# Editing a two-helix minibinder against thioredoxin-2

The target is thioredoxin-2 from Endopterygota.

Target sequence: MVYQVKDKADLDGQLTKASGKLVVLDFFATWCGPCKMISPKLVELSTQFADNVVVLKVDVDECEDIAMEYNISSMPTFVFLKNGVKVEEFAGANAKRLEDVIKANI

Starting binder: DDEDDERRRRYRKLRRRRRLMGKFIRWYERQLEELADDEDDKELYEILKEDYKKLLRRYKRLQEELEEAEEELEEER

Computed backbone of the complex, before any changes:
Amino acid sequence: MVYQVKDKADLDGQLTKASGKLVVLDFFATWCGPCKMISPKLVELSTQFADNVVVLKVDVDECEDIAMEYNISSMPTFVFLKNGVKVEEFAGANAKRLEDVIKANI
Amino acid sequence: DDEDDERRRRYRKLRRRRRLMGKFIRWYERQLEELADDEDDKELYEILKEDYKKLLRRYKRLQEELEEAEEELEEER
Repeated sequence: MVYQVKDKADLDGQLTKASGKLVVLDFFATWCGPCKMISPKLVELSTQFADNVVVLKVDVDECEDIAMEYNISSMPTFVFLKNGVKVEEFAGANAKRLEDVIKANI
Repeated sequence: DDEDDERRRRYRKLRRRRRLMGKFIRWYERQLEELADDEDDKELYEILKEDYKKLLRRYKRLQEELEEAEEELEEER
């Protein structure tokens, strides 16, 4: 399941709800071409690994405070959290790497 | 009052967005410069170039919004 957070409080609630699962934060923008290109693959992976993975999308234009907190400077950026601790982070629409990181951390 | 508070919150949000967009603009400029000589990834270069154009247009609109918001705050009553 892919969920787009509304604000910082919403993000914090979603992170608490996802205890025990791998959280994938997808920082994106509507003007970002590579973000659009990888979106279908992210939906596919979220469905395939639904028992172990939560995907949270963060629109950097709407949630600029979250993007600043995570020091986002490029898009898409994927931040992988497990029990509140970052286990991996990378930028770029690399579908293979996205899948490999997910499999390695579930 | 409530309207003044909303104008100030919107102004602060717009300023954060401008700051963040500035970071994105600098990143895109660096990538485009580096990829200009990289024949292996011509398609990525063109995609990022189109993103950069869109980002610059959005940044210009954001600057205009900030100017309007600053005028509204200075004319508060």

All structures and binding outcomes here come from computation, not from experiment.

## 1. K13R + I47Y + R58L

On the binder's first helix, K13 forms a salt bridge with target E64 and a hydrogen bond to the E62 backbone. On its second helix, I47 rests on target G33, P34 and M37, and R58 on W31.

Together the edits are predicted to diminish binding greatly. R13 keeps the salt bridge but not the hydrogen bond, Y47 reaches only M37, and L58 still meets W31. The lost contacts may matter, but no single edit can be blamed.

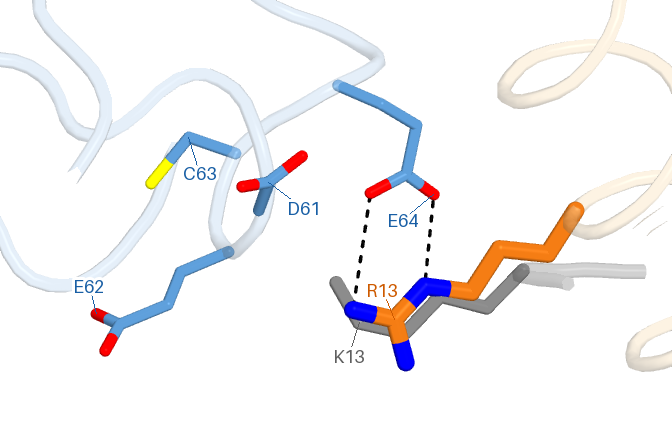
K13R beside target D61, E62 and E64, with the old side chain gray, the new one orange and target residues blue. Each close-up shows one of several predicted models, with close polar atoms joined by dashes; the text counts only contacts that most of the models share.

## 2. L20H

Binder L20, on the first helix, lies against target V60, E64, A67 and M68.

By the model, this candidate is far less likely to bind. H20 only grazes those residues, and binder K13 loses its contacts, although R17 gains a salt bridge to target E64. A flat, polar ring probably suits this largely hydrophobic patch poorly.

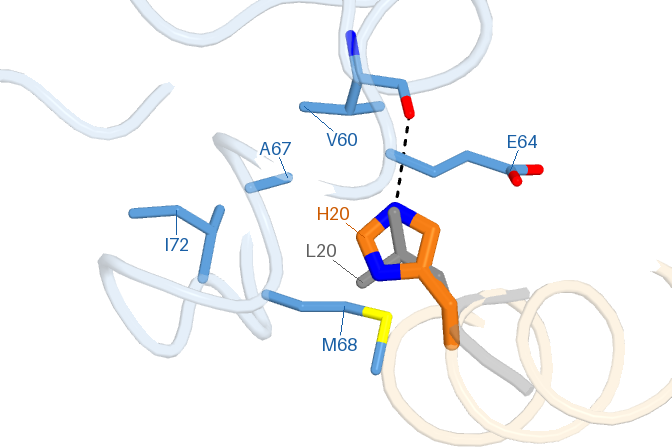
L20H with target V60, E64, A67 and M68.

## 3. K54E

Binder K54, on the second helix, touches target W31 and sits near another positive charge, target K36.

Reversing the charge is predicted to boost binding, and this candidate becomes the incumbent. E54 keeps the W31 contact and shows no new salt bridge, so the gain likely comes from relieving repulsion with K36.

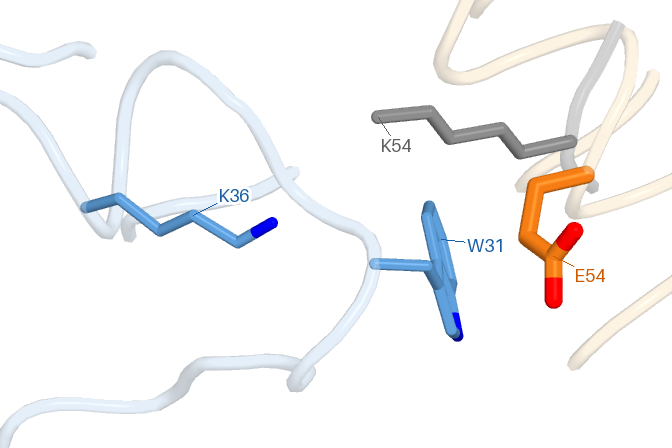
K54E with target W31 and K36.

## 4. D51F

In the incumbent, second-helix D51 contacts target W31 and C32 and hydrogen-bonds to the G33 backbone.

The candidate is less likely to bind, by the model. F51 adds contact with target P34 but cannot make the hydrogen bond. Despite new contacts elsewhere, binder F24 and Y28 both leave target W31. The ring appears to trade a specific polar anchor for bulk that unsettles its neighbors.

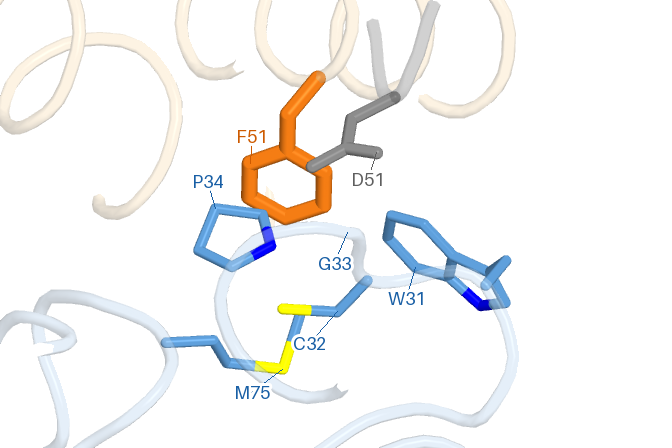
D51F with target W31, C32, G33 and P34.

## 5. L55F

Binder L55, on the second helix, leans on W31, which projects from a target loop.

The model predicts sharply diminished binding. F55 still touches W31, but the binder shifts: R16 loses its salt bridge to target E64, R19 leaves M68, and R17 moves from E64 to D61. The larger side chain may fit only by displacing the binder.

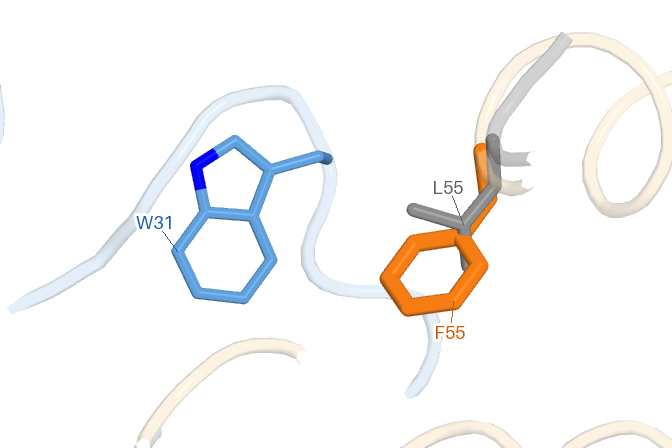
L55F with target W31, the old binder laid onto the new pose.

## 6. L20P

This edit puts proline in place of the binder leucine that covers target V60, E64, A67 and M68.

Binding is predicted to diminish severely, and no reliable complex emerges. Proline lacks both leucine's reach and the backbone amide hydrogen a helix needs, so it probably harms packing and fold together.

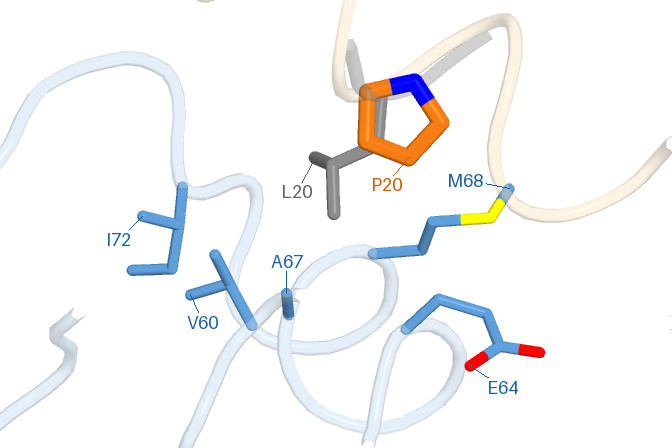
L20P with target V60, E64, A67 and M68.

## 7. F24W + Y28R + L55Y

Binder F24, on the first helix, spans target W31, V60, I72, S73 and M75. Binder Y28 and L55 also touch W31.

The model finds this candidate much less likely to bind and cannot place it with confidence. Two enlarged side chains and a new charge may overcrowd the surroundings of W31, though their separate effects are unknown.

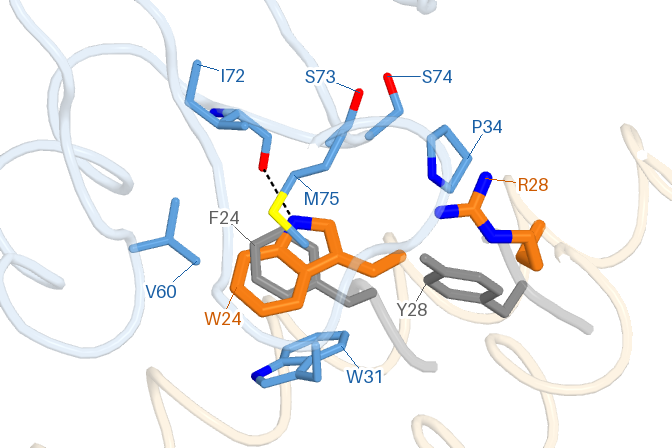
F24W and Y28R with target W31, V60, I72, S73 and M75.

## 8. K13R + L20F + L55F

Binder K13 holds target E62 and E64, L20 covers the patch around A67, and L55 meets W31.

The combination is predicted to diminish binding heavily, leaving the binder's position uncertain. L55F was already costly alone and could account for this, so little is learned about the other edits.

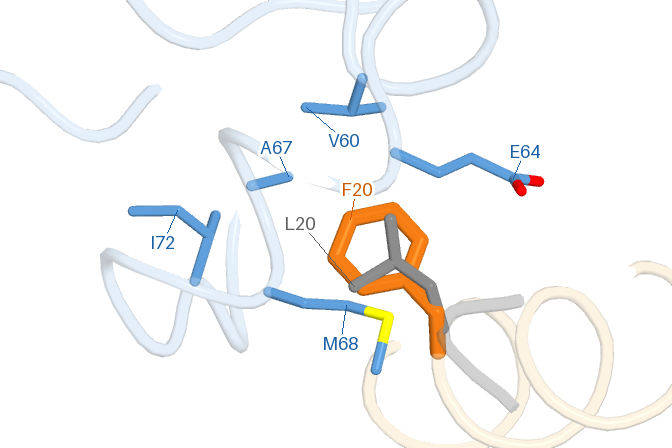
L20F with target V60, E64, A67 and M68.

## 9. K13Q + R19M + Y28F

All three edits fall on the binder's first helix, where K13 binds target E62 and E64, R19 touches M68, and Y28 touches W31.

This candidate is far less likely to bind, by the model. Q13 hydrogen-bonds to E64 but loses the salt bridge and the E62 bond. M19 scarcely reaches M68, and while F28 stays on W31, binder D51 and E54 come off it. Losing the charge pair is one plausible cause among several.

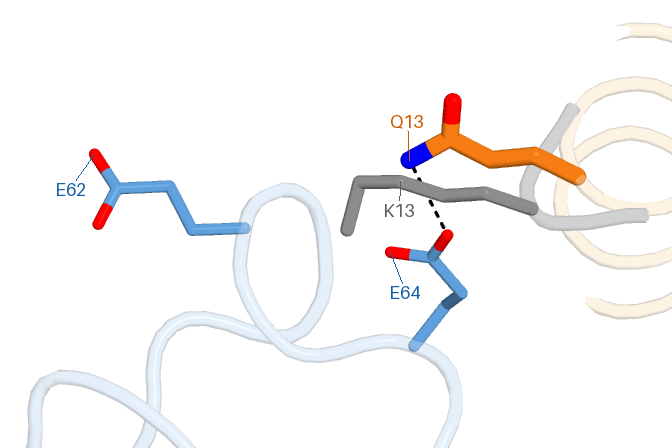
K13Q with target E62 and E64.

## 10. L20F + L48F + D51I

Binder L20 sits on the patch around target A67, second-helix L48 on P34, and D51 bonds to the G33 backbone.

Predicted binding diminishes steeply, with no dependable pose. Isoleucine cannot replace aspartate's hydrogen bond, and the phenylalanines may be too bulky, but these explanations cannot be separated.

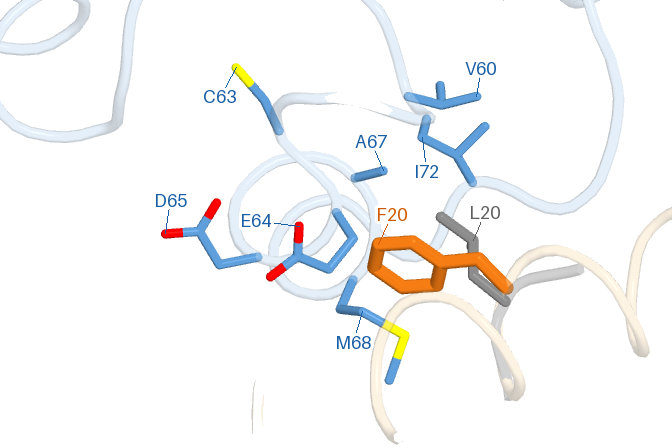
L20F with target V60, E64, A67 and M68, the variant laid onto the earlier design's pose.

## 11. K23Y + F24V + E54K

First-helix K23 hydrogen-bonds to target N71 and the I72 backbone and touches S73. Binder F24 reaches from target W31 to M75, and E54 contacts W31.

By the model, the candidate is much less likely to bind, and it docks differently. Y23 lies on target S74 and M75, V24 on W31 and C32, and K54 has no stable partner. Undoing the favorable charge reversal probably contributes, as may shrinking a central side chain to valine.

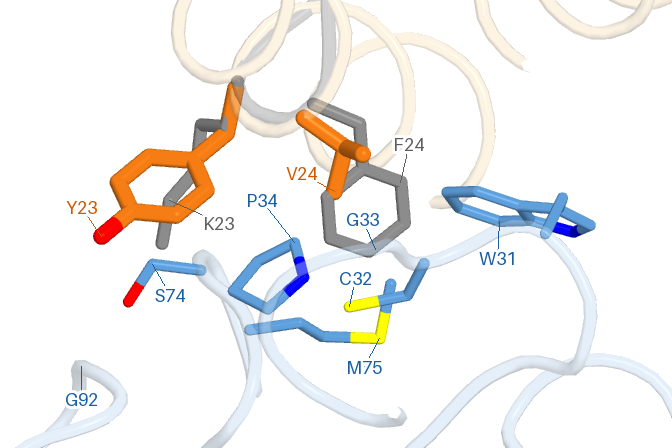
F24V and K23Y with target W31, C32, S74 and M75, the old binder laid onto the new pose.

## 12. R16Q

Binder R16, on the first helix, packs against target E64 and forms a salt bridge with it.

This one edit is predicted to diminish binding greatly. Q16 retains the packing without the charge pair, and a new bridge from binder R17 to E64 does not compensate. The target's glutamate seems to need a positive partner at this particular position.

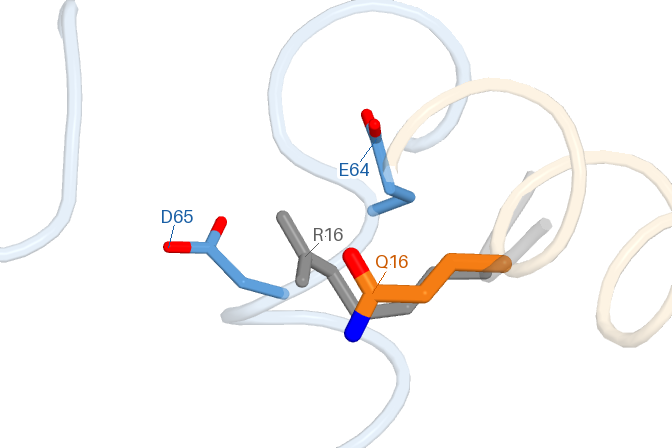
R16Q with target E64 and D65.

## 13. R17L + R19I + F24L

On the binder's first helix, R17 touches target E64 and hydrogen-bonds to the D61 backbone, R19 touches M68, and F24 contacts W31, V60, I72, S73 and M75.

The candidate is more likely to bind, by the model, and takes over as the incumbent. L17 and I19 stay on E64 and M68, while L24 gives up V60 and I72 and adds S74. Binder K13 now also bonds to the target D61 backbone, and W27 gains S73 and M75. These compact, nonpolar side chains may let the helix settle more snugly, though the credit belongs to the set.

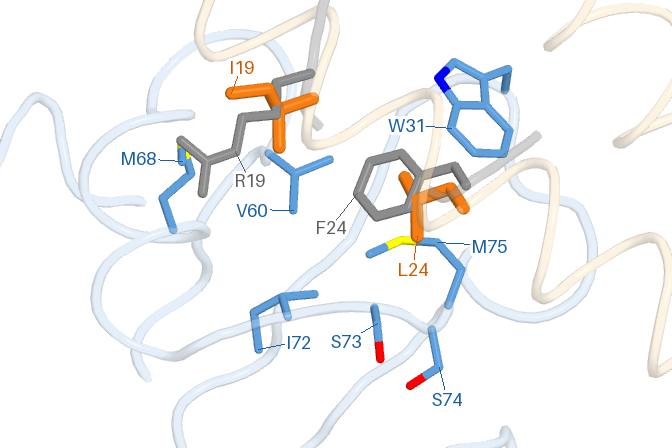
F24L and R19I with target W31, M68, S73, S74 and M75.

## 14. K13R + R58L + Q63L

In the new incumbent, K13 bonds to the target D61 and E62 backbones and pairs with E64. Binder R58 touches target W31 and now bridges to D61. Binder Q63, on the second helix, has no lasting contact.

The edits are predicted to diminish binding drastically, and no trustworthy pose results. Two of them alter partners of D61, which suggests that this polar network is disrupted.

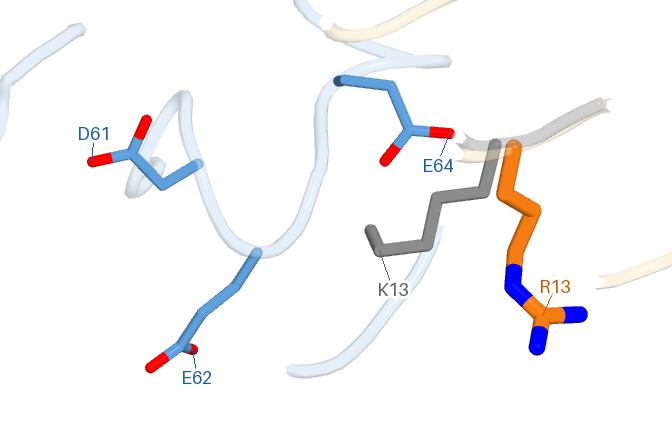
K13R with target D61, E62 and E64, the variant laid onto the earlier design's pose.

## 15. L44M

Binder L44, on the second helix, only brushes target P34.

Predicted binding is essentially unchanged, and the incumbent stays. M44 brushes P34 just as lightly, so this peripheral position probably contributes little with either side chain.

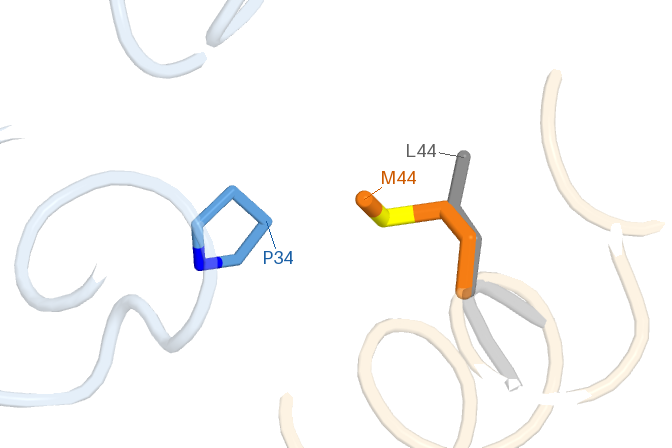
L44M with target P34.

## 16. I19A + R58L + A69Q

Binder I19 rests on target M68, and R58 engages W31 and D61. Binder A69, on the second helix, makes no steady contact.

The model rates this candidate far less likely to bind and finds no convincing placement. Alanine offers M68 less surface, and leucine cannot pair with D61; either loss could be responsible.

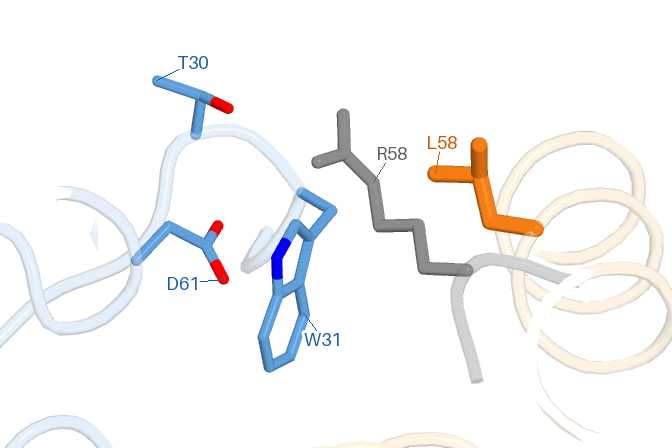
R58L with target T30, W31 and D61.

## 17. K13E + M21I + L55I

Binder K13 grips target D61, E62 and E64, first-helix M21 grazes D61, and L55 contacts W31.

Binding is predicted to diminish sharply, with the complex left unresolved. A glutamate facing the target's acidic stretch should be repelled, but the isoleucines, which favor helices less than the residues they replace, may share the blame.

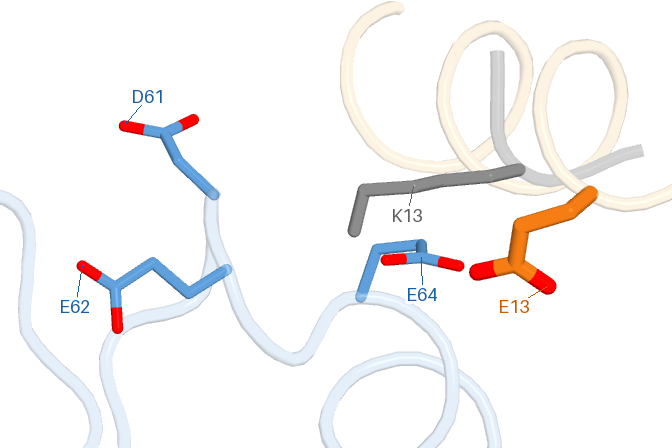
K13E with target D61, E62 and E64, the variant laid onto the earlier design's pose.

## 18. R58L

Here the only edit is to binder R58, which lies along target W31 and pairs with D61.

By the model, the candidate is far less likely to bind, and its pose is unreliable. Leucine can touch W31, as in candidate 1, but cannot form the salt bridge, which is likely the critical loss here. This edit alone could explain the outcomes of candidates 14 and 16.

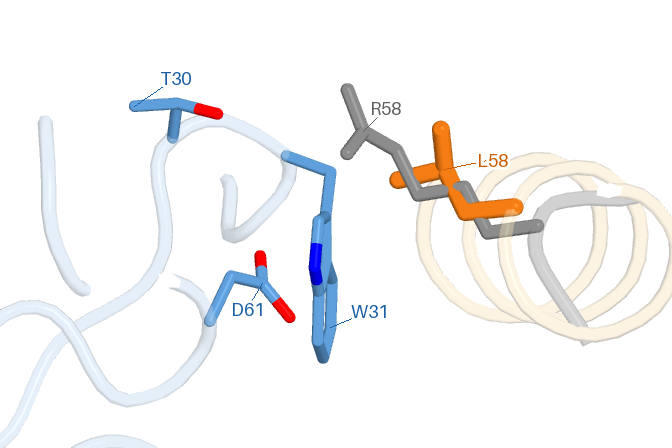
R58L with target T30, W31 and D61, the variant laid onto the earlier design's pose.

## 19. K23L

Binder K23 hydrogen-bonds to target N71 and touches S73, both in a loop.

The candidate is about as likely to bind as the incumbent, by the model, and does not replace it. L23 keeps the S73 contact without the hydrogen bond. That bond may add little, or leucine's packing may offset its loss.

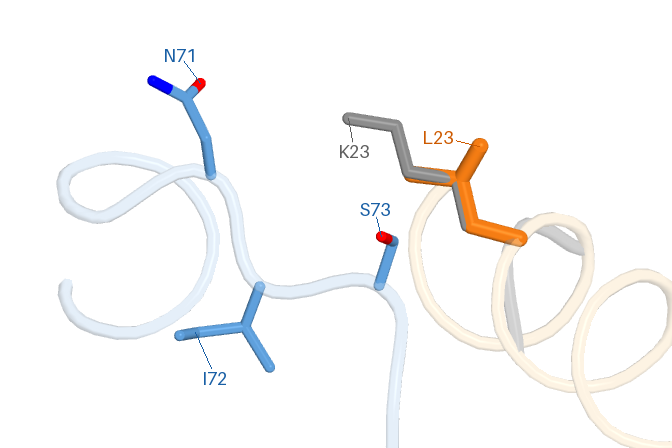
K23L with target N71, I72 and S73.

## What the target wants

The best design is candidate 13, which carries K54E + R17L + R19I + F24L. Its modelled interface is confident, and it is far more likely to bind than the starting design, by the model.

Final binder: DDEDDERRRRYRKLRRLRILMGKLIRWYERQLEELADDEDDKELYEILKEDYKELLRRYKRLQEELEEAEEELEEER

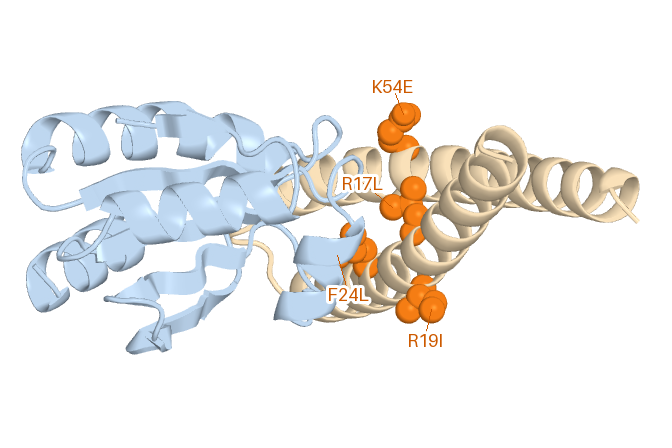
The whole final complex, with the target pale blue, the binder pale orange and side chains that differ from the start as orange spheres.

The predictions favor positive charge facing the target's acidic stretch: binder R16 against E64 and R58 against D61. K13 also serves this region, though it was never edited alone. Near target K36, they favor glutamate over lysine at binder position 54.

For packing, they favor binder L20 on target V60 and A67, and L55 on W31. L17, I19 and L24 are favored as a group, with W27 lying over target S73 to M75 and Y28 beside W31. Binder D51 supplies a small polar anchor to the G33 backbone, next to I47 and L48 on P34. Position 23 tolerates leucine and position 44 methionine.

The predictions argue against removing the charge at binder position 16 or 58, placing histidine or proline at 20, and forcing phenylalanine into 51 or 55.